# Substitutions in a nanobody designed against an Oenococcus oeni DUF4811 protein

The starting design is a 121-residue nanobody (VHH) modelled across strands and neighbouring loops of its target, a DUF4811 domain-containing protein from Oenococcus oeni. All structures and changes in binding are computed predictions, not laboratory measurements.

Target sequence: SQTLLIADTHYHWGTELKVISSKKTIYPLVNFPGSNHILVYQNINQGKEQKQIYVYKGSTQSHKSQTTYSNGITVKLLINQSQKNASRIKSVSQYRYTNKADQILFAGIINNHQIKKNTVSFVLPRNWFVISKTN

Starting nanobody: QVQLQESGGGLVQAGGSLRLSCTYSGQGFSKYDMGWFRQAPGKERETVATISPRGDIRQYADAVKGRFTISRDNAKDTVYLEMNSLKPEDTAVYYCASIGFPDFEDLKINWGQGTQVTVSS

The two are predicted to dock like this:
């Protein structure tokens, strides 16, 4: 058990990185003059922590806005992309054992084995602009 | 009480360069996104470029990408547009603007008076 803990904590033996992603189309909350769309964000200083809020719509038919908070996640802005529609990609990555023998060998060693990284990427076409909320 | 003053416009030959400047008078320059917009005769005003308050997000209309560069100097309350490889279709009145969202869905744009840019062939 100590030997297995040391092997897992330092080397990630028997694992591979697995990424699970989902993609959704997003729509602008407001527009600039012309045919230019806006993704609105706000920097917030709460409790000595800085975080960002991104606001957009999930559908053209709803007036409901949707919000992505940066707490506990990495947010990436991929601007000037060639795709037609703006999208939000949510990705979760972690190490996983690649075979049954290693799963049995490293059973119970979880906190050093699983590296969770939560990423949200906003993929914005050329006619989308990111503008900050001044409040 | 916010005032925006553009300068640097003029007449230039195709392939030439110009640098526009815009001085912001008022409080809170460093909190606003800034932008350059343009309006050609008979056309609607269109977005040219925007820059985030810290300057870390710079975005361009497709027609000017690779040719124009937006920048800002928060110590001088000034925003710039460097225009290279100018084309006759870039001819327009160019407006500086501060861009604010006091509330979500409440876009407020404070416009400058504009500076004429004319690109001859």
């Amino acid at each position: 058990s100590q030997t297995l803990l040391i092997a897992d904590t330092h080397y990630h033996w028997g694992t591979e990185l697995k990424v699970i992603s989902s993609k959704k189309t997003i729509y602008p909350l407001v527009n600039f003059p012309g045919s230019n769309h806006i993704l609105v964000y706000q920097n917030i200083n709460q409790g000595k922590e800085q975080k960002q809020i991104y606001v957009y719509k999930g559908s053209t038919q709803s007036h409901k806005s949707q919000t992505t908070y940066s707490n506990g996640i990495t947010v990436k802005l991929l601007i000037n992309q060639s795709q037609k529609n703006a999208s939000r990609i949510k990705s979760v990555s972690q190490y996983r054992y690649t075979n049954k023998a290693d799963q049995i060998l490293f059973a119970g060693i979880i906190n050093n084995h699983q590296i969770k990284k939560n990423t949200v990427s906003f993929v914005l076409p050329r006619n989308w602009f990111v503008i900050s909320k001044t409040n | 009480q916010v005032q925006l003053q553009e300068s640097g416009g003029g007449l230039v030959q195709a392939g030439g360069s110009l640098r526009l400047s815009c001085t912001y008078s008022g409080q809170g320059f460093s909190k606003y996104d800034m932008g350059w917009f343009r309006q050609a005769p008979g056309k609607e005003r269109e977005t040219v470029a925007t820059i985030s308050p810290r300057g870390d997000i710079r975005q361009y209309a497709d027609a000017v990408k690779g040719r124009f560069t937006i920048s800002r100097d928060n110590a001088k309350d000034t925003v710039y547009l460097e225009m290279n490889s100018l084309k006759p279709e870039d001819t327009a009145v160019y407006y500086c603007a501060s861009i604010g969202f006091p509330d979500f869905e409440d876009l407020k744009i404070n416009w400058g008076q504009g500076t004429q840019v004319t690109v001859s062939s």

Numbering is sequential along each chain, not by an antibody scheme. The binder's CDR1 and CDR2 meet the target strand from F129 to S132, while its CDR3 covers a largely hydrophobic surface that includes target F32, P33, V40 and V55. In the framework, binder D62 forms a salt bridge with target R126. Each mutant is made from, and compared with, the current lead, initially this design.

## 1. I99G + I109Q

Both CDR3 isoleucines rest against target F32, with I99 also touching I131 and I109 touching P33. The predicted effect of I99G + I109Q on binding is strongly negative, and the pair is dropped. No reliable pose emerges. Loss of hydrophobic cover over F32 is a plausible cause, although the substitutions cannot be judged separately.

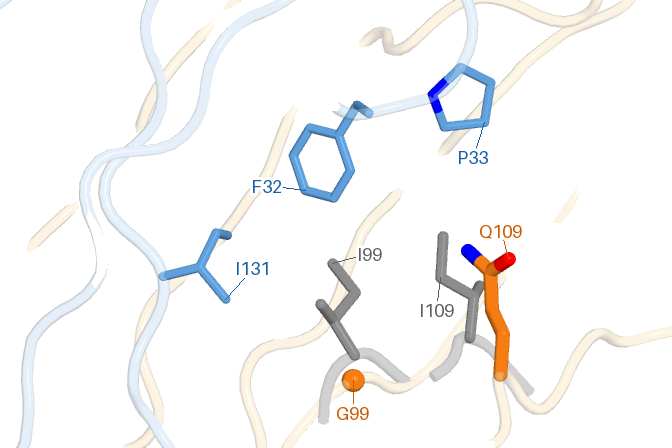
I99G + I109Q overlaid on the earlier pose near target F32, P33 and I131, with old side chains gray, new ones orange and target residues blue. Here and below, any dashes link polar atoms that lie close in one sampled model; only those that persist from model to model count as bonds in the text.

## 2. T50W

T50, in CDR2, lies against target F129. T50W is modelled as a regression from the current lead and is set aside. The binder cannot be placed with confidence, perhaps because an indole needs more room than this site offers.

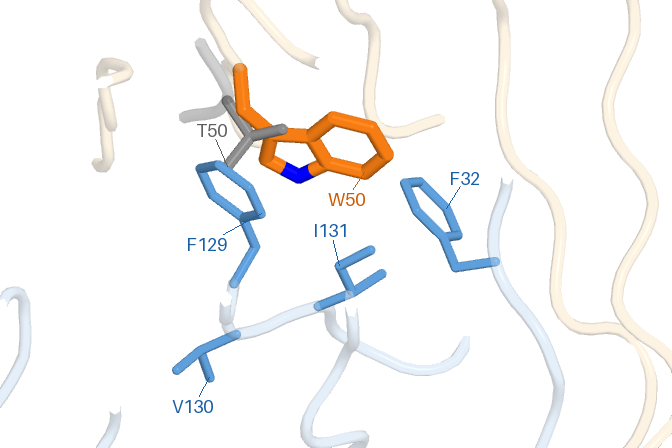
T50W beside target F32, F129, V130 and I131.

## 3. D33T

In CDR1, D33 touches target I131 and hydrogen-bonds to the backbone and side chain of S132. Following D33T, the nanobody is predicted to bind about as strongly as before, so D33 stays. Threonine loses the backbone bond but keeps the other contacts, suggesting that the negative charge is dispensable.

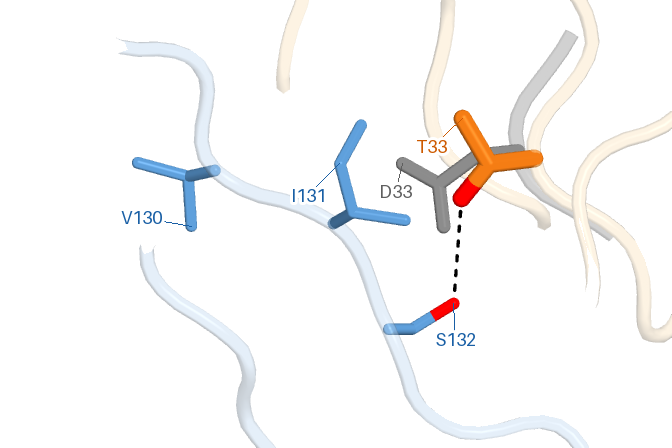
D33T with target V130, I131 and S132.

## 4. R58K

R58, in CDR2, only grazes target I79. R58K is likely a wash for predicted binding and is not adopted. Lysine is equally peripheral and keeps the charge, which probably explains the indifference.

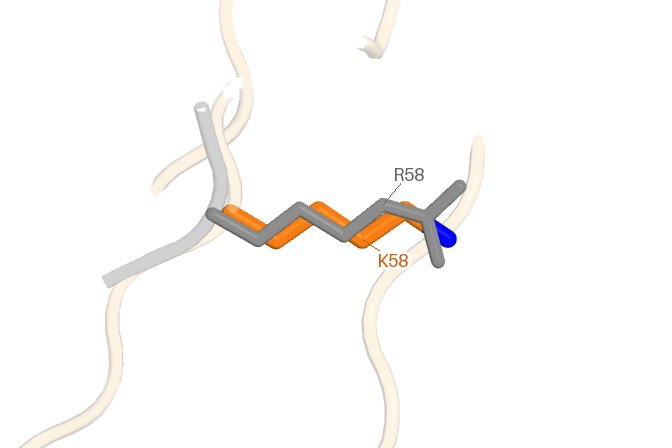
R58K, with no target residue near enough to draw.

## 5. I109L

Binder I109 contacts F32 and P33 in a target loop. For the I109L mutant, the interface is predicted to bind far better, and it becomes the current lead. Leucine touches P33 but leaves F32, while binder W111 gains P33 and binder F104 exchanges target L29 for Q42. Moving the side-chain branch away from the backbone may let CDR3 settle better, though the contacts alone hardly explain so large a gain.

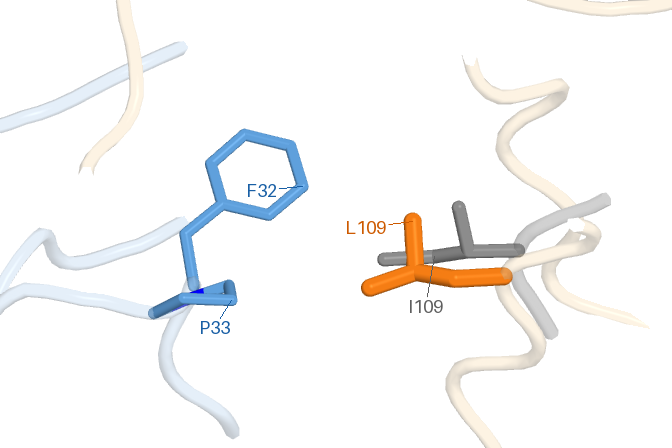
I109L next to target F32 and P33.

## 6. F104M

F104, in CDR3, sits among target V40, Q42, V55 and K133. The model indicates that F104M weakens the interface, so phenylalanine is retained. Methionine reaches only V55 and K133, which suggests that a broad, rigid ring fills this site better than a flexible chain.

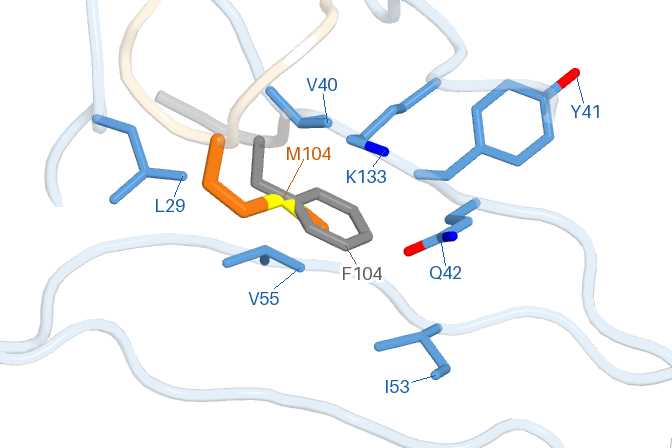
F104M among target residues including V40, Q42, V55 and K133.

## 7. D33W

Tryptophan replaces the CDR1 aspartate that touches target I131 and bonds to S132. The computed effect of D33W on binding is positive, and it joins I109L in the current lead. W33 packs against Y41, I131 and S132 and still hydrogen-bonds to S132, while binder L109 picks up target F32. The indole probably helps by adding surface while offering a polar NH.

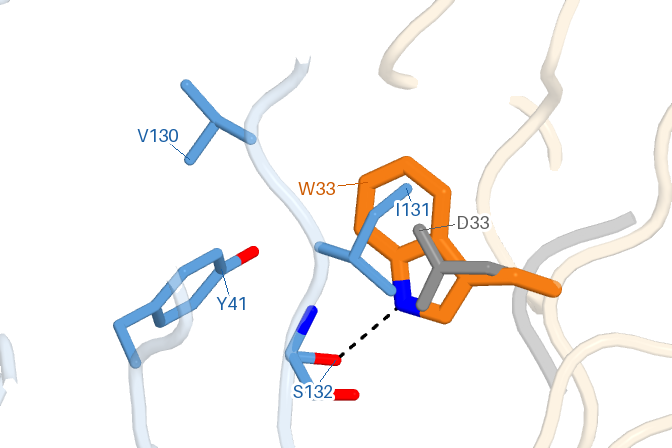
D33W with target Y41, V130, I131 and S132.

## 8. W33L

Binder W33 now spans target Y41, I131 and S132. W33L registers as a large predicted regression from the current lead and is rejected. Leucine touches only I131 and has no side-chain polar group. Because aspartate, threonine and tryptophan all bond to S132, losing that bond probably matters alongside the reduced packing.

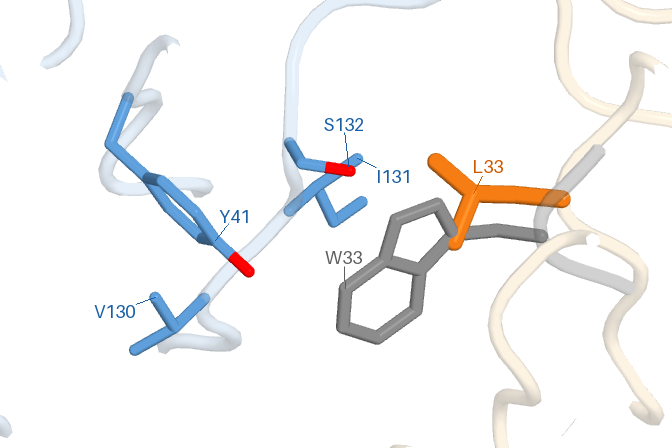
W33L facing target Y41, V130, I131 and S132.

## 9. K31R

K31, in CDR1, makes marginal contact with target T134 and N135. Following K31R, binding is expected to be about as strong as before, and the lead is unchanged. Arginine gains a hydrogen bond to the N135 backbone, but at the rim of the interface competition from water may leave it worth little.

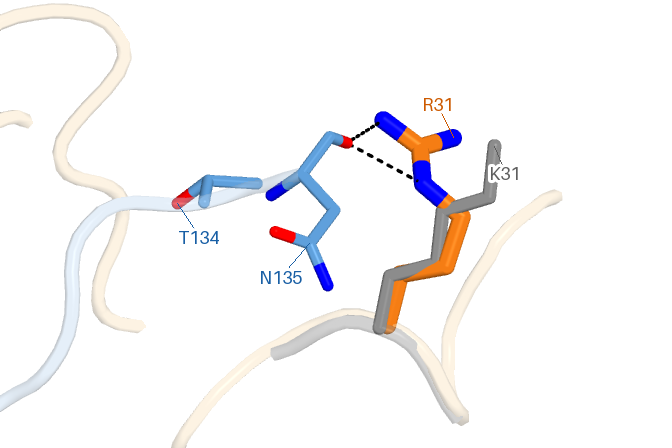
K31R near target T134 and N135.

## 10. L107M

In the current lead, L107 of CDR3 lies against target V30, F32 and I38. L107M is likely neutral for modelled binding and is not carried forward. Methionine keeps F32 and I38 but loses V30, so this site seems to accept either hydrophobic chain.

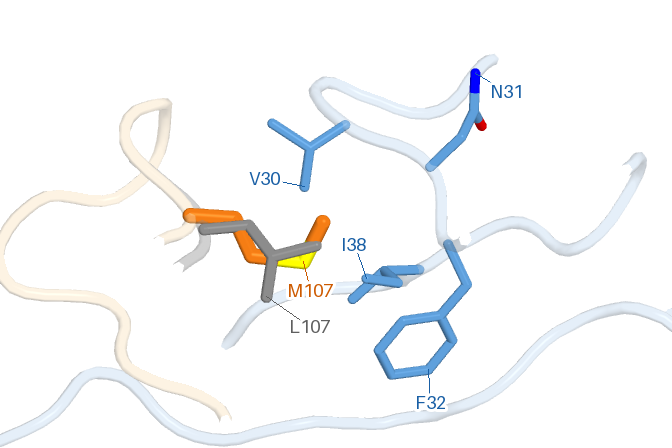
L107M beside target V30, N31, F32 and I38.

## 11. Q59I

Q59, in CDR2, rests on target F129 and V130 and hydrogen-bonds to the V130 backbone. For the Q59I mutant, predicted binding is far worse, and glutamine stays. Isoleucine still touches both residues but loses the bond, and binder T50 parts from target F32 and F129. The amide probably anchors CDR2 to the strand in a way that a hydrocarbon cannot.

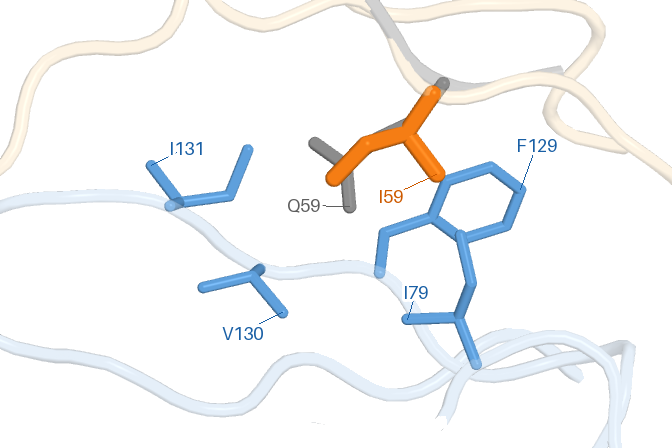
Q59I with target I79, F129, V130 and I131.

## 12. L109T

Binder L109 covers target F32 and P33 in the current lead. According to the model, L109T weakens the interface, and it is discarded. Threonine retains only F32, and binder T47 and T50 both lose that residue. A shorter, polar side chain branched at the β-carbon appears less suited to this nonpolar patch.

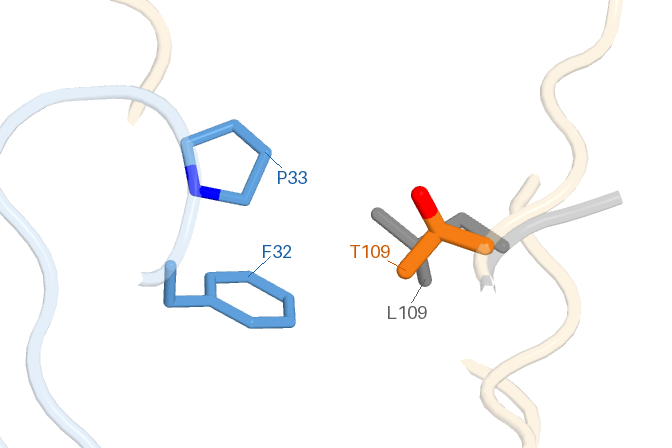
L109T against target F32 and P33.

## 13. L109V

Valine replaces the same leucine over target F32 and P33. The effect of L109V on predicted binding is negative, so leucine remains. Valine holds only P33, and binder T50 again loses F32. Polarity is therefore unlikely to be the whole explanation: isoleucine, threonine and valine all trail leucine, and all are β-branched.

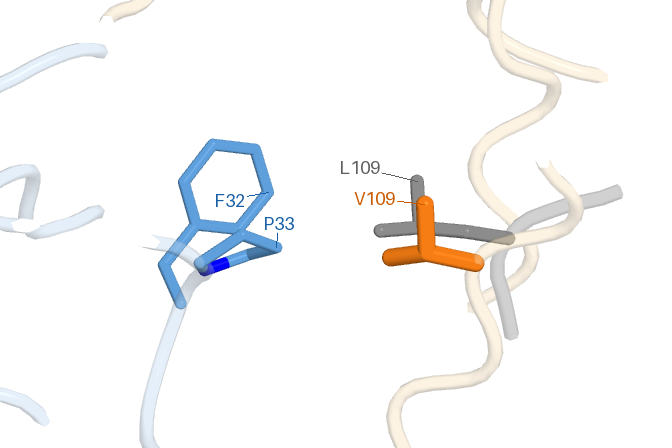
L109V alongside target F32 and P33.

## 14. Q59Y

Tyrosine replaces the CDR2 glutamine that touches target F129 and bonds to the V130 backbone. Q59Y is computed to be a regression from the current lead and is not kept. The ring contacts I79 as well as F129 and V130, but the hydrogen bond disappears. As with isoleucine, packing apparently fails to compensate.

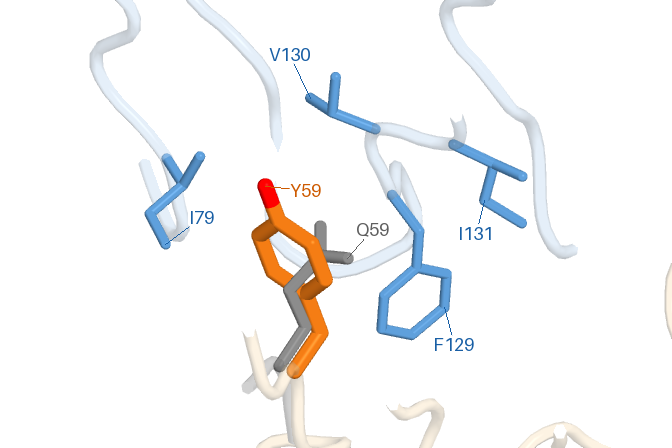
Q59Y near target I79, F129, V130 and I131.

## 15. F101Q + L109W

F101, in CDR3, contacts target V30, I38, V40, I131 and K133, and its backbone bonds to T134; binder L109 covers F32 and P33. Following F101Q + L109W, the nanobody is predicted to bind much more weakly, and the lead stands. The pose is too uncertain for contacts to be read. A polar amide in a hydrophobic site, crowding by tryptophan, or both could be responsible.

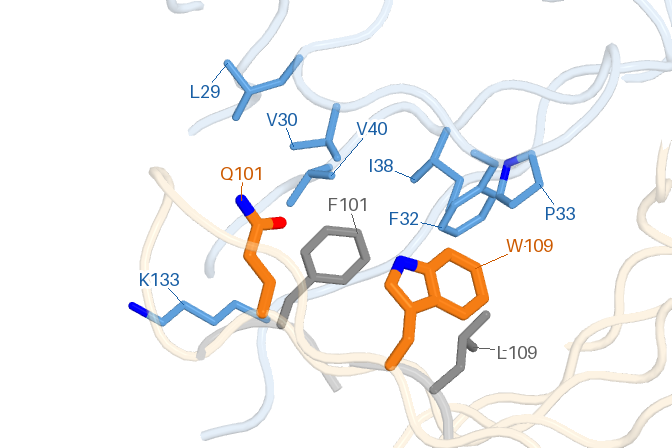
F101Q + L109W amid target residues including V30, F32, P33, I38 and V40.

## 16. I99Y

Binder I99 packs against target F32 in the current lead. I99Y is likely a major setback for predicted binding and is dropped. Tyrosine touches F32 and I131, but binder T47 and T50 lose F32, and binder F101 loses V30. The larger ring may push its neighbours away from the target.

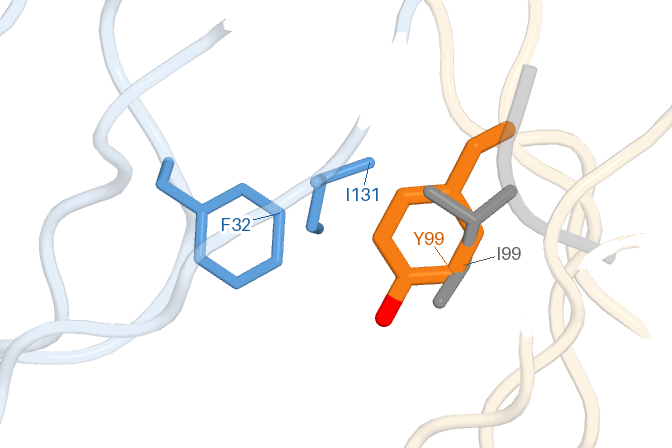
I99Y with target F32 and I131.

## 17. F101M + L109Y

These substitutions replace binder F101, on the hydrophobic patch around target V40, and L109, over F32 and P33. For the F101M + L109Y mutant, the interface is modelled to bind better, and both enter the current lead. M101 keeps V40, I131, K133 and the backbone bonds to T134, whereas Y109 only brushes N31, F32 and P33. In the framework, F37 now packs against target P33, and T47 forms a backbone hydrogen bond with it. This closer framework fit may explain the gain, but neither substitution can be credited alone.

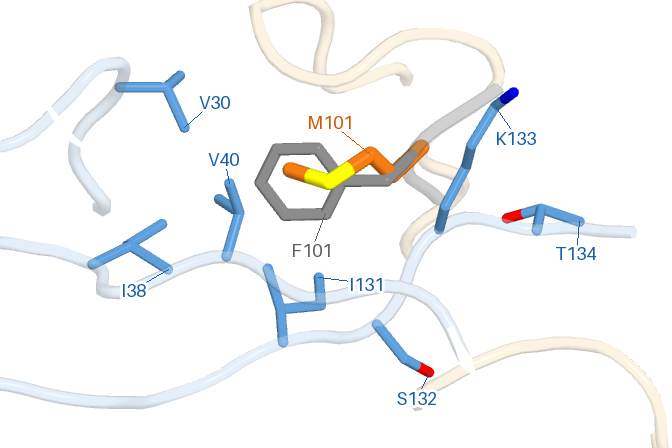
F101M among target residues including V40, I131, K133 and T134.

## 18. W33L + F104N

Binder W33 contacts target Y41 and V130 to S132, while binder F104 contacts V40, Y41, Q42, V55 and K133. The model finds that W33L + F104N greatly weakens the interface, so neither is kept. No dependable pose results. W33L was already very damaging in an earlier lead, so any further cost of F104N is unresolved.

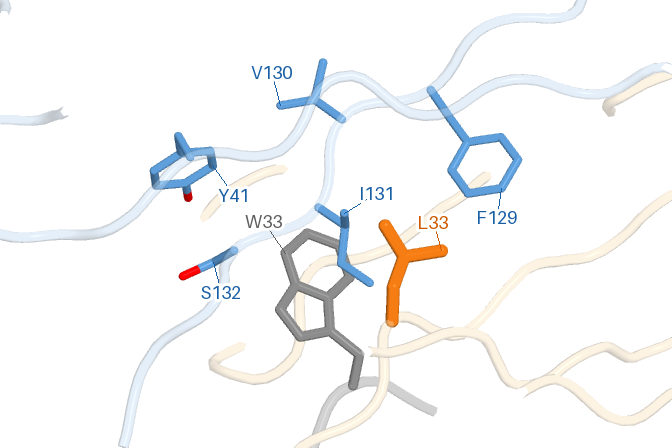
W33L beside target Y41, F129, V130, I131 and S132.

## What the predictions favour

The best design carries D33W + F101M + L109Y. Its interface is confidently modelled, and it is predicted to bind far better than the starting nanobody.

Final sequence: QVQLQESGGGLVQAGGSLRLSCTYSGQGFSKYWMGWFRQAPGKERETVATISPRGDIRQYADAVKGRFTISRDNAKDTVYLEMNSLKPEDTAVYYCASIGMPDFEDLKYNWGQGTQVTVSS

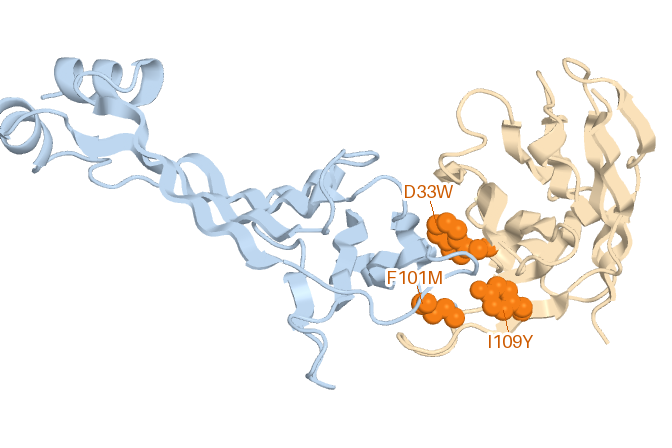
The whole final complex, with the target pale blue, the binder pale orange and side chains that differ from the start as orange spheres.

Along the target strand from F129 to S132, the predictions favour side chains that combine packing with hydrogen bonding. Binder position 33 does best with tryptophan, which bonds to S132 and reaches Y41, and position 59 with glutamine, which bonds to the V130 backbone. Replacements that lose these bonds are best avoided.

On the hydrophobic surface around target V40, they favour phenylalanine at binder position 104 and a nonpolar residue at 101, whose backbone bonds to T134. Around target F32 and P33, they favour isoleucine at binder position 99, leucine or methionine at 107, and a small threonine at 50. The bulky aromatics tried at 50 and 99 are disfavoured. At 109, leucine is preferred to β-branched residues, while tyrosine is supported only together with M101, in a pose where framework F37 and T47 engage P33. Conservative changes at the peripheral binder positions 31 and 58 bring no predicted benefit.